# Fitting a nanobody to an ABM domain protein

The starting design is a 123-residue nanobody modelled across the helices and strands of its target, an ABM domain-containing protein from Erwiniaceae.

Target sequence: MLMVVVKMKVSSADYARFKPLLVDNAAASLMEEGCFCFDIGELQEASPGSHAFLLYEVYQDREAFERHLTSAHFLSFDRQTAAMLQHKAIAFYQQIGK

Starting nanobody: QVQLQESGGGLVQPGGSLRLSCAASGDISGFYIMGWYRQAPGHQRELVAVKASDFTETYTESVKGRFTISRDNARKMVYLQMNSLKPEDTAVYYCNAFRFTRNGDEYIFDDYWGQGTQVTVSS

In silico complex, binder last:
Amino acid sequence: MLMVVVKMKVSSADYARFKPLLVDNAAASLMEEGCFCFDIGELQEASPGSHAFLLYEVYQDREAFERHLTSAHFLSFDRQTAAMLQHKAIAFYQQIGK
Amino acid sequence: QVQLQESGGGLVQPGGSLRLSCAASGDISGFYIMGWYRQAPGHQRELVAVKASDFTETYTESVKGRFTISRDNARKMVYLQMNSLKPEDTAVYYCNAFRFTRNGDEYIFDDYWGQGTQVTVSS
Repeated sequence: MLMVVVKMKVSSADYARFKPLLVDNAAASLMEEGCFCFDIGELQEASPGSHAFLLYEVYQDREAFERHLTSAHFLSFDRQTAAMLQHKAIAFYQQIGK
Repeated sequence: QVQLQESGGGLVQPGGSLRLSCAASGDISGFYIMGWYRQAPGHQRELVAVKASDFTETYTESVKGRFTISRDNARKMVYLQMNSLKPEDTAVYYCNAFRFTRNGDEYIFDDYWGQGTQVTVSS
């Protein structure tokens, strides 16, 4: 399985708009064939004026992840949130255990 | 640095066909997704089609069955075959690529856009 870790950071000004969009994208992503996990977390005790998020995603393979990246819900989320992001980084892991 | 150049736009009658091409140059190694967006006068830019691999693609509902996106990875090209064109398809069509750029053990997400090519569907 392919494990994907995403880190995102937004300002407090964007937080109220960003959070529901992230939650909705996570729910829609779990309906995708080959998406097995889409956990979202918010960093506790973050620096003032900024909010950080961690996404932990698990896909059957690269092709399942590509279907996610071309899905209507992901593309809508990405376009609506792009200007809100202070930081976005992604890392890929091969699953080697549970 | 990635540069995108569209071609193949023009004037066509309703029911006609056009094929758009987009050439990518510069550093486009690694994983990337290419696609087409369009913008009509007085409207926001909207998705037309995106393609991540030979088997992974998505179309906006209004073009399904009429438009086909394809990629030639060896030539760094993406194409949009537009059939059964309607006046509502009149727009500037933009090529888009977004790519994961390596930054240590992580990747940063970068977008690139072409300058656009005009498609006009009119009698």

Numbering runs sequentially along each chain, not by an antibody scheme. The binder's CDR1 and CDR2 loops rest on helical target residues including Glu66, Leu69 and Thr70, while CDR3 reaches the strand carrying target Ala89, Ile90 and Phe92. All structures and outcomes here are computed predictions, with no laboratory measurement behind them.

Each trial makes substitutions in the working design, the best nanobody so far, and is compared with it.

## Threonine 58 to alanine, tyrosine 107 to valine

Would these substitutions disrupt binding? Yes, predicted binding falls sharply. Thr58 in CDR2 hydrogen-bonds to the backbone of target Thr70, and Tyr107 in CDR3 packs against target Phe92. Removing the hydroxyl and the ring could loosen both loops, but the variant has no reliable pose to show this.

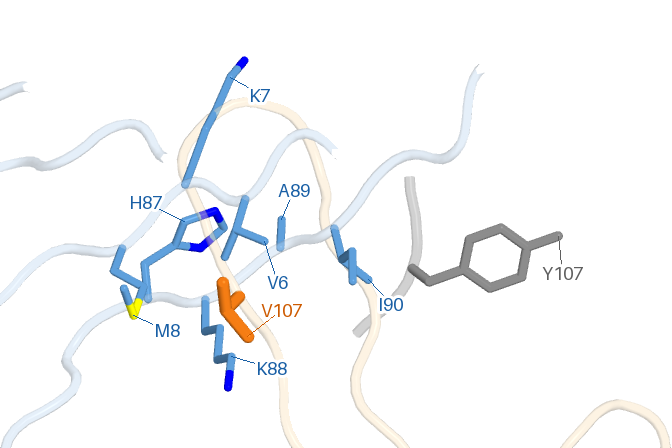
Tyrosine 107 to valine, overlaid on the earlier pose near target Ala89 and Ile90, with the old side chain gray, the new orange and the target blue. These views use one predicted model apiece and draw its polar contacts as dashes; only those that persist from model to model count as bonds in the text.

## Phenylalanine 98 to tryptophan, glutamate 106 to aspartate

What do these CDR3 changes do to binding? They are predicted to weaken it. Phe98 only grazes target Leu75, while Glu106 forms a salt bridge with target Lys7. Tryptophan may crowd the site or aspartate fall short, though the pose is too uncertain to tell.

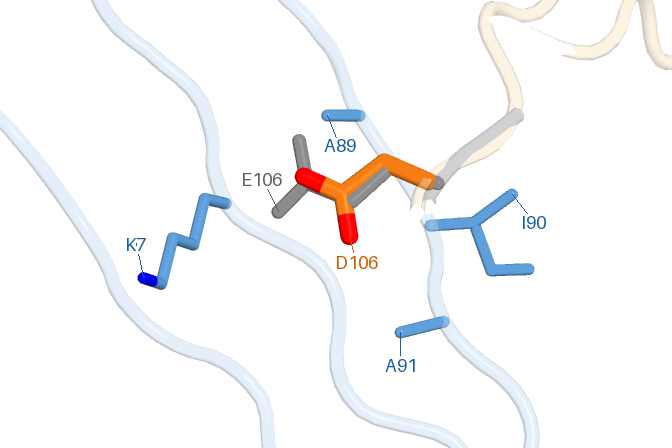
Glutamate 106 to aspartate, near target Lys7 and Ala89.

## Glutamate 106 to leucine, isoleucine 108 to valine

Does predicted binding rise? No, it falls. Both original residues pack against target Ala89. Leucine cannot form a salt bridge with target Lys7 and valine offers less surface, but no dependable pose supports either explanation.

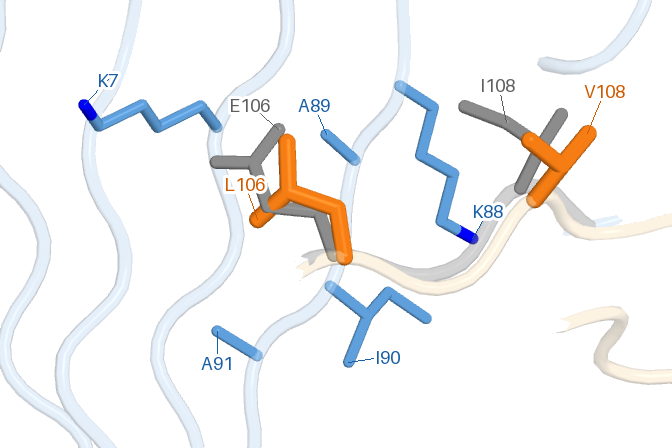
Glutamate 106 to leucine and isoleucine 108 to valine, near target Lys7 and Ala89.

## Threonine 56 to alanine, phenylalanine 98 to isoleucine

How does this variant compare? It is predicted to bind more tightly and becomes the working design. Ala56 keeps threonine's packing on target Glu66, Arg67 and Thr70. Ser53 loses a hydrogen bond to target Glu66, but Ala56 and Asp54 gain backbone bonds to it, perhaps because a smaller side chain lets CDR2 settle. Ile98 merely brushes target Phe74 and Asp78, yet may share the credit.

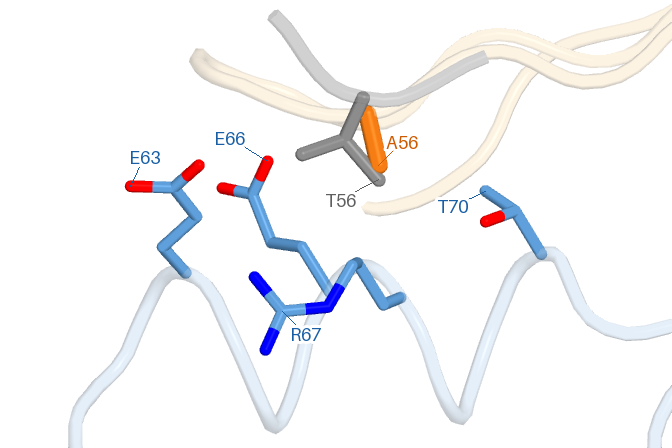
Threonine 56 to alanine, near target Glu66, Arg67 and Thr70.

## Phenylalanine 55 to leucine, alanine 56 to aspartate

Would this pair disrupt binding? Yes, the prediction worsens. Leu55 keeps target Glu63 but loses Glu66, and Asp56 packs only on target Arg67. The acidic patch may repel the added negative charge.

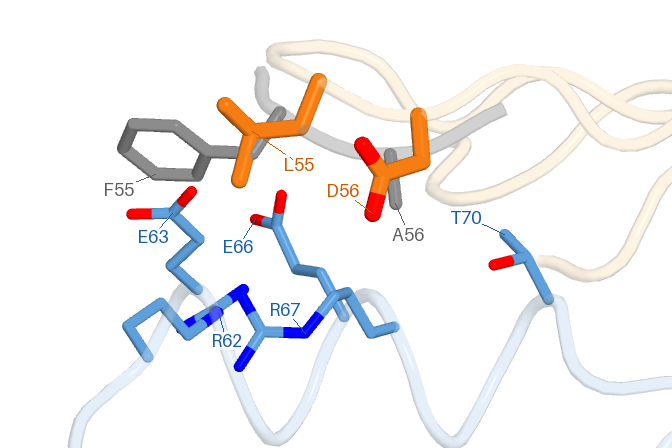
Phenylalanine 55 to leucine and alanine 56 to aspartate, near target Glu63, Glu66 and Arg67.

## Alanine 52 to glycine, phenylalanine 109 to methionine

What happens to binding? It is predicted to strengthen, and both substitutions join the working design. Gly52 has less contact with target Glu66 than alanine does. Met109 in CDR3 retains packing on target Phe74, Lys88 and Ile90 but loses a backbone bond to Lys88. Flexible methionine may fit more comfortably, though the contacts do not explain the gain.

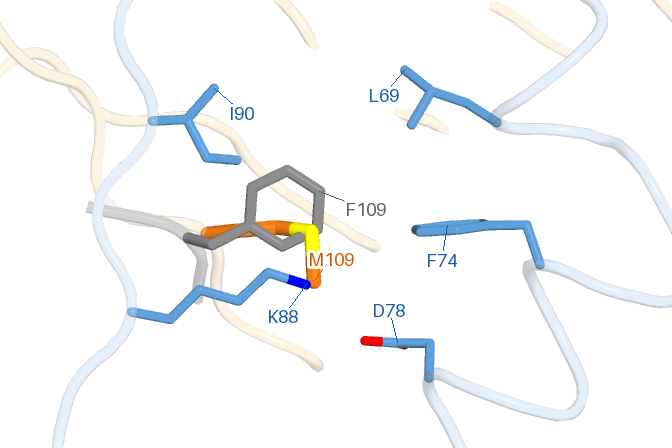
Phenylalanine 109 to methionine, near target Phe74, Lys88 and Ile90.

## Phenylalanine 100 to leucine, tyrosine 107 to leucine

Is there a rise in predicted binding? No, it drops steeply. Phe100 in CDR3 covers target Leu69 and Ile90, whereas Leu100 meets only target Phe92. Leu107 keeps its backbone bond to target Ile90 and packs on Ile90 and Phe92. This hydrophobic surface may prefer broad rings.

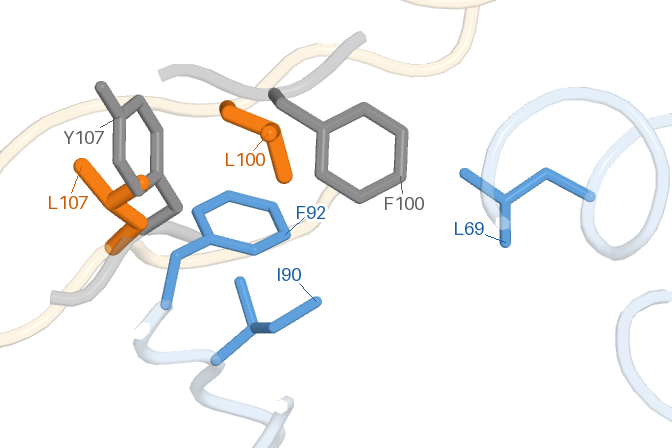
Leucine replacing Phe100 and Tyr107, near target Leu69, Ile90 and Phe92.

## Aspartate 54 to glycine, aspartate 111 to serine

How does this variant bind beside the working design? More weakly, by prediction. Ser111 in CDR3 replaces a like-charge encounter with target Asp78 by a hydrogen bond. However, Gly54 loses the backbone bond to target Glu66, and the binder's Leu47 and Val50 leave target Leu75, which may outweigh that benefit.

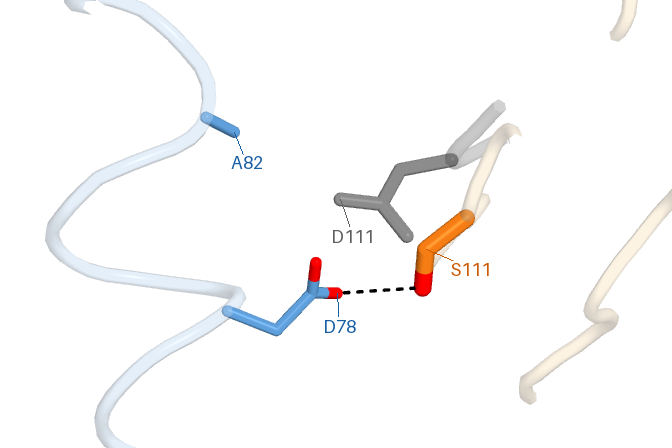
Aspartate 111 to serine, near target Asp78 and Ala82.

## Aspartate 54 to glycine, tyrosine 107 to leucine

Would binding suffer? Yes, it is predicted to weaken. Both positions keep their backbone bonds, to target Glu66 and Ile90 respectively, but the binder's Phe55 loses its packing on target Glu63 and Glu66. Glycine may make CDR2 too flexible, and the missing ring may also matter.

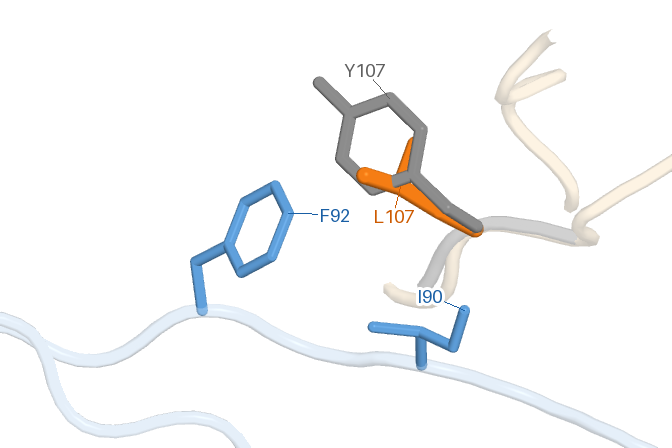
Tyrosine 107 to leucine, beside target Ile90 and Phe92.

## Glycine 52 to alanine, aspartate 111 to serine

What does this pair do to binding? Nothing notable; the prediction holds steady and the working design stays. Ala52 packs on target Glu66 again, while Ser111 sheds the charge and scarcely meets target Asp78. Unless these effects cancel, Met109 probably accounts for its earlier gain with Gly52.

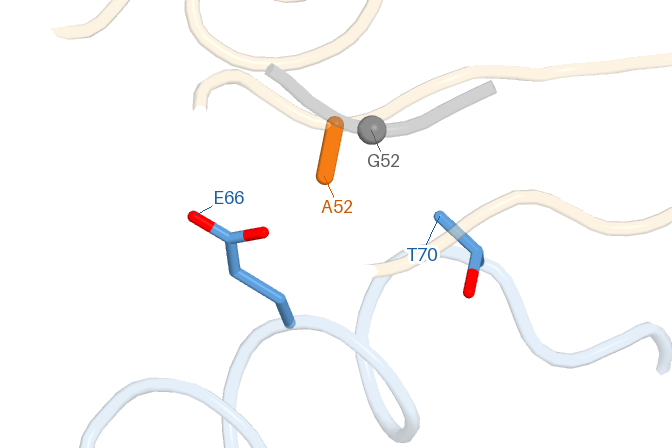
Glycine 52 to alanine, near target Glu66 and Thr70.

## Tyrosine 32 to leucine, tyrosine 107 to leucine

Does binding improve? No, predicted binding falls greatly. Unlike tyrosine, Leu32 in CDR1 packs on target Leu69, and Leu107 preserves its contacts. Yet Asp54 and Phe55 lose their backbone bonds to target Glu66, suggesting a displaced CDR2.

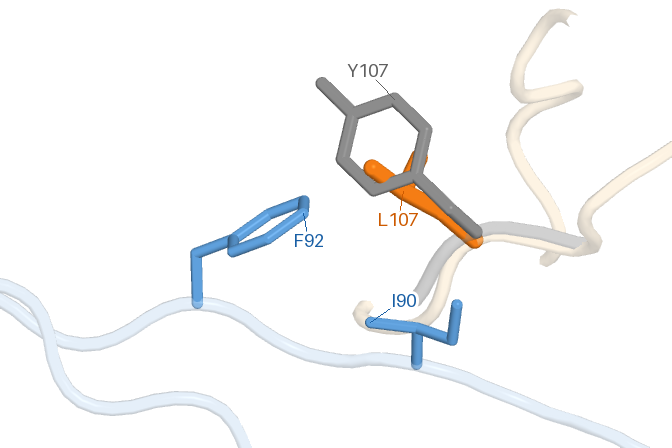
Tyrosine 107 to leucine, with target Ile90 and Phe92.

## Glutamate 57 to lysine, tyrosine 107 to leucine

How does this variant fare? It is predicted to bind far more weakly. Position 57 in CDR2 skims target Thr70 with either charge, and Leu107 still contacts target Ile90 and Phe92. The contacts leave the loss unexplained, though Leu107 recurs in weaker variants.

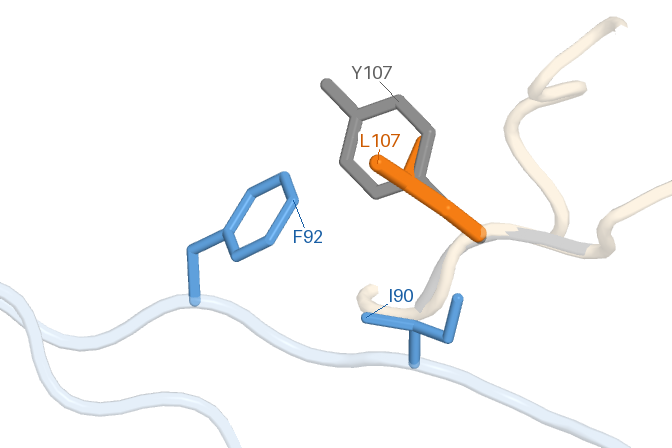
Tyrosine 107 to leucine, next to target Ile90 and Phe92.

## Valine 50 to isoleucine, methionine 109 to leucine

Would these conservative changes disrupt binding? Yes, modelled binding declines. Ile50 in CDR2 packs on target Thr70 and Leu75, as valine does. Leu109 keeps target Ile90 but loses Phe74 and Lys88, perhaps lacking the reach of methionine or phenylalanine.

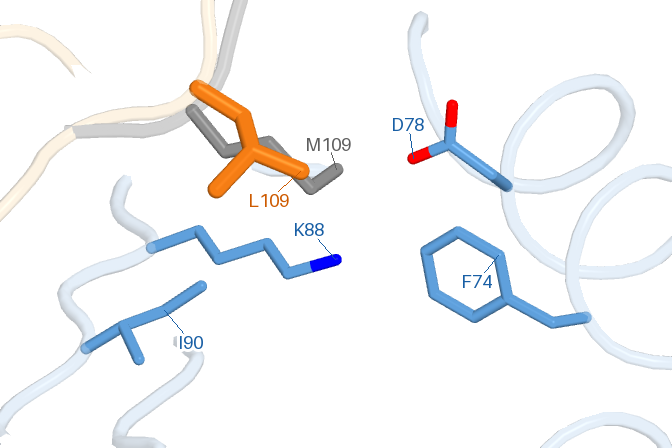
Methionine 109 to leucine, near target Phe74, Lys88 and Ile90.

## Glycine 52 to aspartate, isoleucine 108 to asparagine

What is the effect on binding? It is predicted to weaken severely, with no credible pose. Aspartate would add bulk and negative charge beside target Glu66, and polar asparagine would replace hydrophobic packing on target Ala89. Either could be responsible.

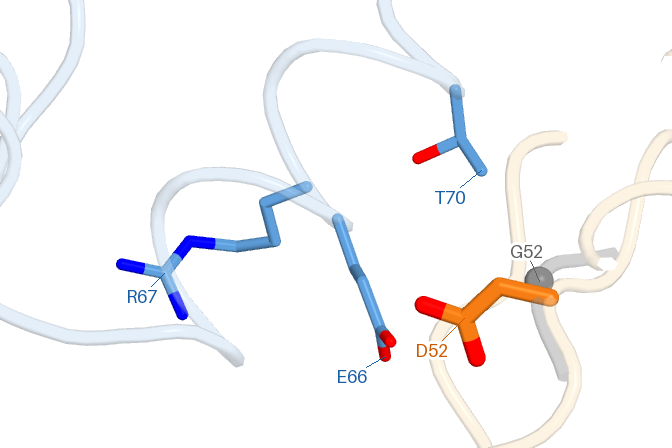
Glycine 52 to aspartate, near target Glu66 and Thr70.

## Aspartate 54 to asparagine, alanine 56 to leucine

Does predicted binding go up? No, it goes down. Asn54 removes a like charge and adds a hydrogen bond to target Glu66. But Leu56 loses alanine's backbone bond to Glu66 and its packing on target Thr70, while Phe55 loses target Glu63 and Glu66. Leucine's bulk may push the loop outward.

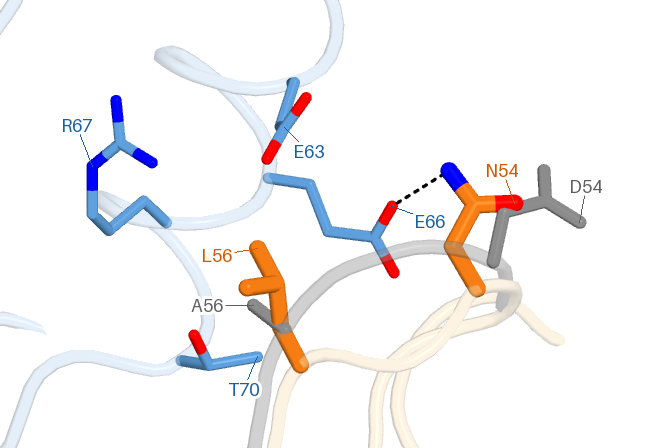
Alanine 56 to leucine and aspartate 54 to asparagine, near target Glu66 and Thr70.

## Alanine 56 to arginine, glutamate 106 to glycine

How does binding compare with the working design's? It is predicted to be much weaker. Arg56 forms a salt bridge with target Glu63 but gives up Glu66, Arg67 and Thr70, and Gly106 loses target Ala89. One ion pair apparently cannot replace this packing.

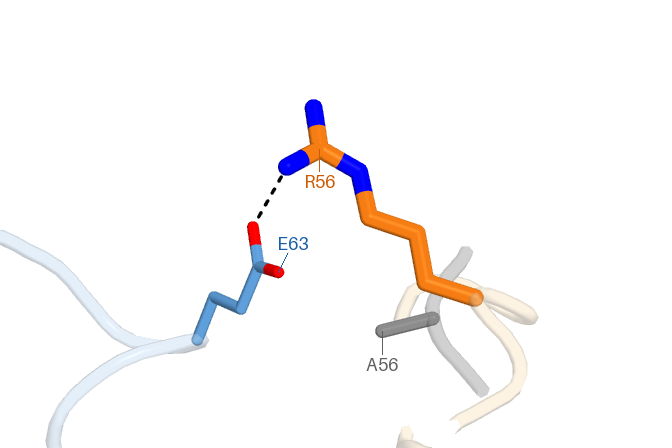
Alanine 56 to arginine near target Glu63, with the old binder overlaid on the new pose.

## Glycine 52 to leucine, phenylalanine 100 to isoleucine

Would this combination disrupt binding? Yes, drastically in the prediction, and the pose is unresolved. Leucine may not fit beside target Glu66 and Thr70, and isoleucine may not span target Leu69 and Ile90 as the ring does.

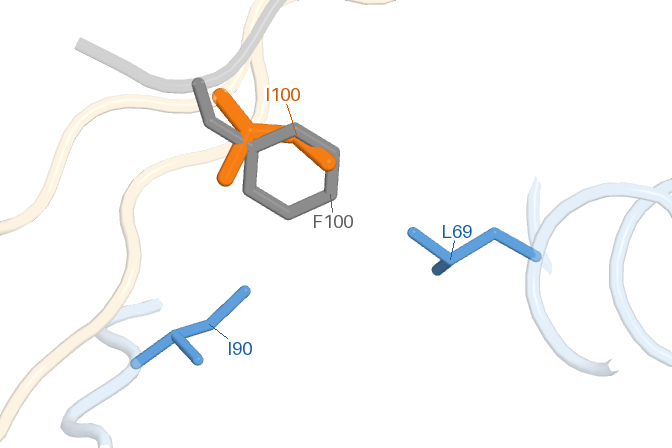
Phenylalanine 100 to isoleucine, overlaid on the earlier pose near target Leu69 and Ile90.

## Aspartate 105 to glutamate, tyrosine 107 to serine

What do these substitutions do to binding? They lower it in the prediction. Either acid at CDR3 position 105 just brushes target Ala91. Ser107 keeps the backbone bond to target Ile90 but loses Phe92, and Asp54 and Phe55 lose their bonds to target Glu66. Both losses may contribute.

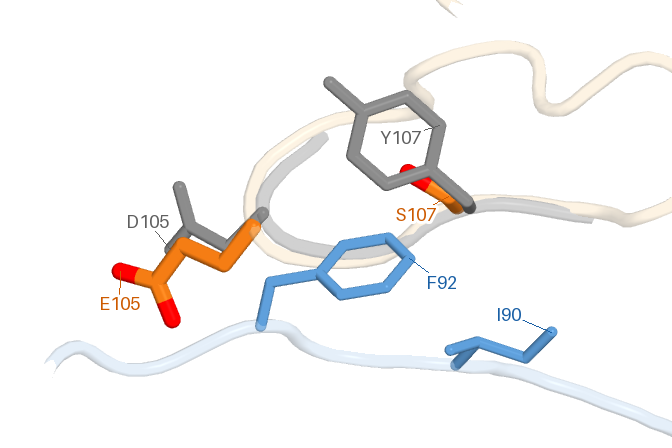
Tyrosine 107 to serine and aspartate 105 to glutamate, near target Ile90 and Phe92.

## What the target wants from a binder

The best design carries Gly52, Ala56, Ile98 and Met109. It has a confidently modelled interface and is predicted to bind far better than the start.

Final nanobody: QVQLQESGGGLVQPGGSLRLSCAASGDISGFYIMGWYRQAPGHQRELVAVKGSDFAETYTESVKGRFTISRDNARKMVYLQMNSLKPEDTAVYYCNAIRFTRNGDEYIMDDYWGQGTQVTVSS

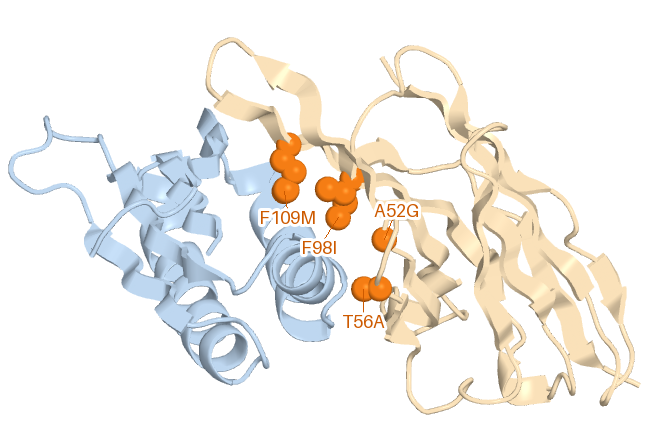
The final complex, with the target pale blue, the binder pale orange and the substituted side chains as orange spheres.

On the helix, the predictions favor a compact CDR2 whose backbone, from Ser53 to Ala56, hydrogen-bonds to target Glu66. That goes with glycine or alanine at 52, alanine at 56, Phe55 against target Arg62, Glu63 and Glu66, and Thr58 bonded to target Thr70.

Toward the strand, they favor rings at 100 and 107, covering target Leu69, Ile90 and Phe92, with Tyr107 also bonding to Ile90 through the backbone. Glu106 and Ile108 pack on target Ala89, and a long, flexible Met109 reaches target Phe74, Lys88 and Ile90.

The predictions disfavor bulk or charge at 52 and 56, glycine at 54 and loss of either ring, while removing like charges brings no net gain in the combinations tried. Because every trial pairs two substitutions, each single-position preference remains an inference.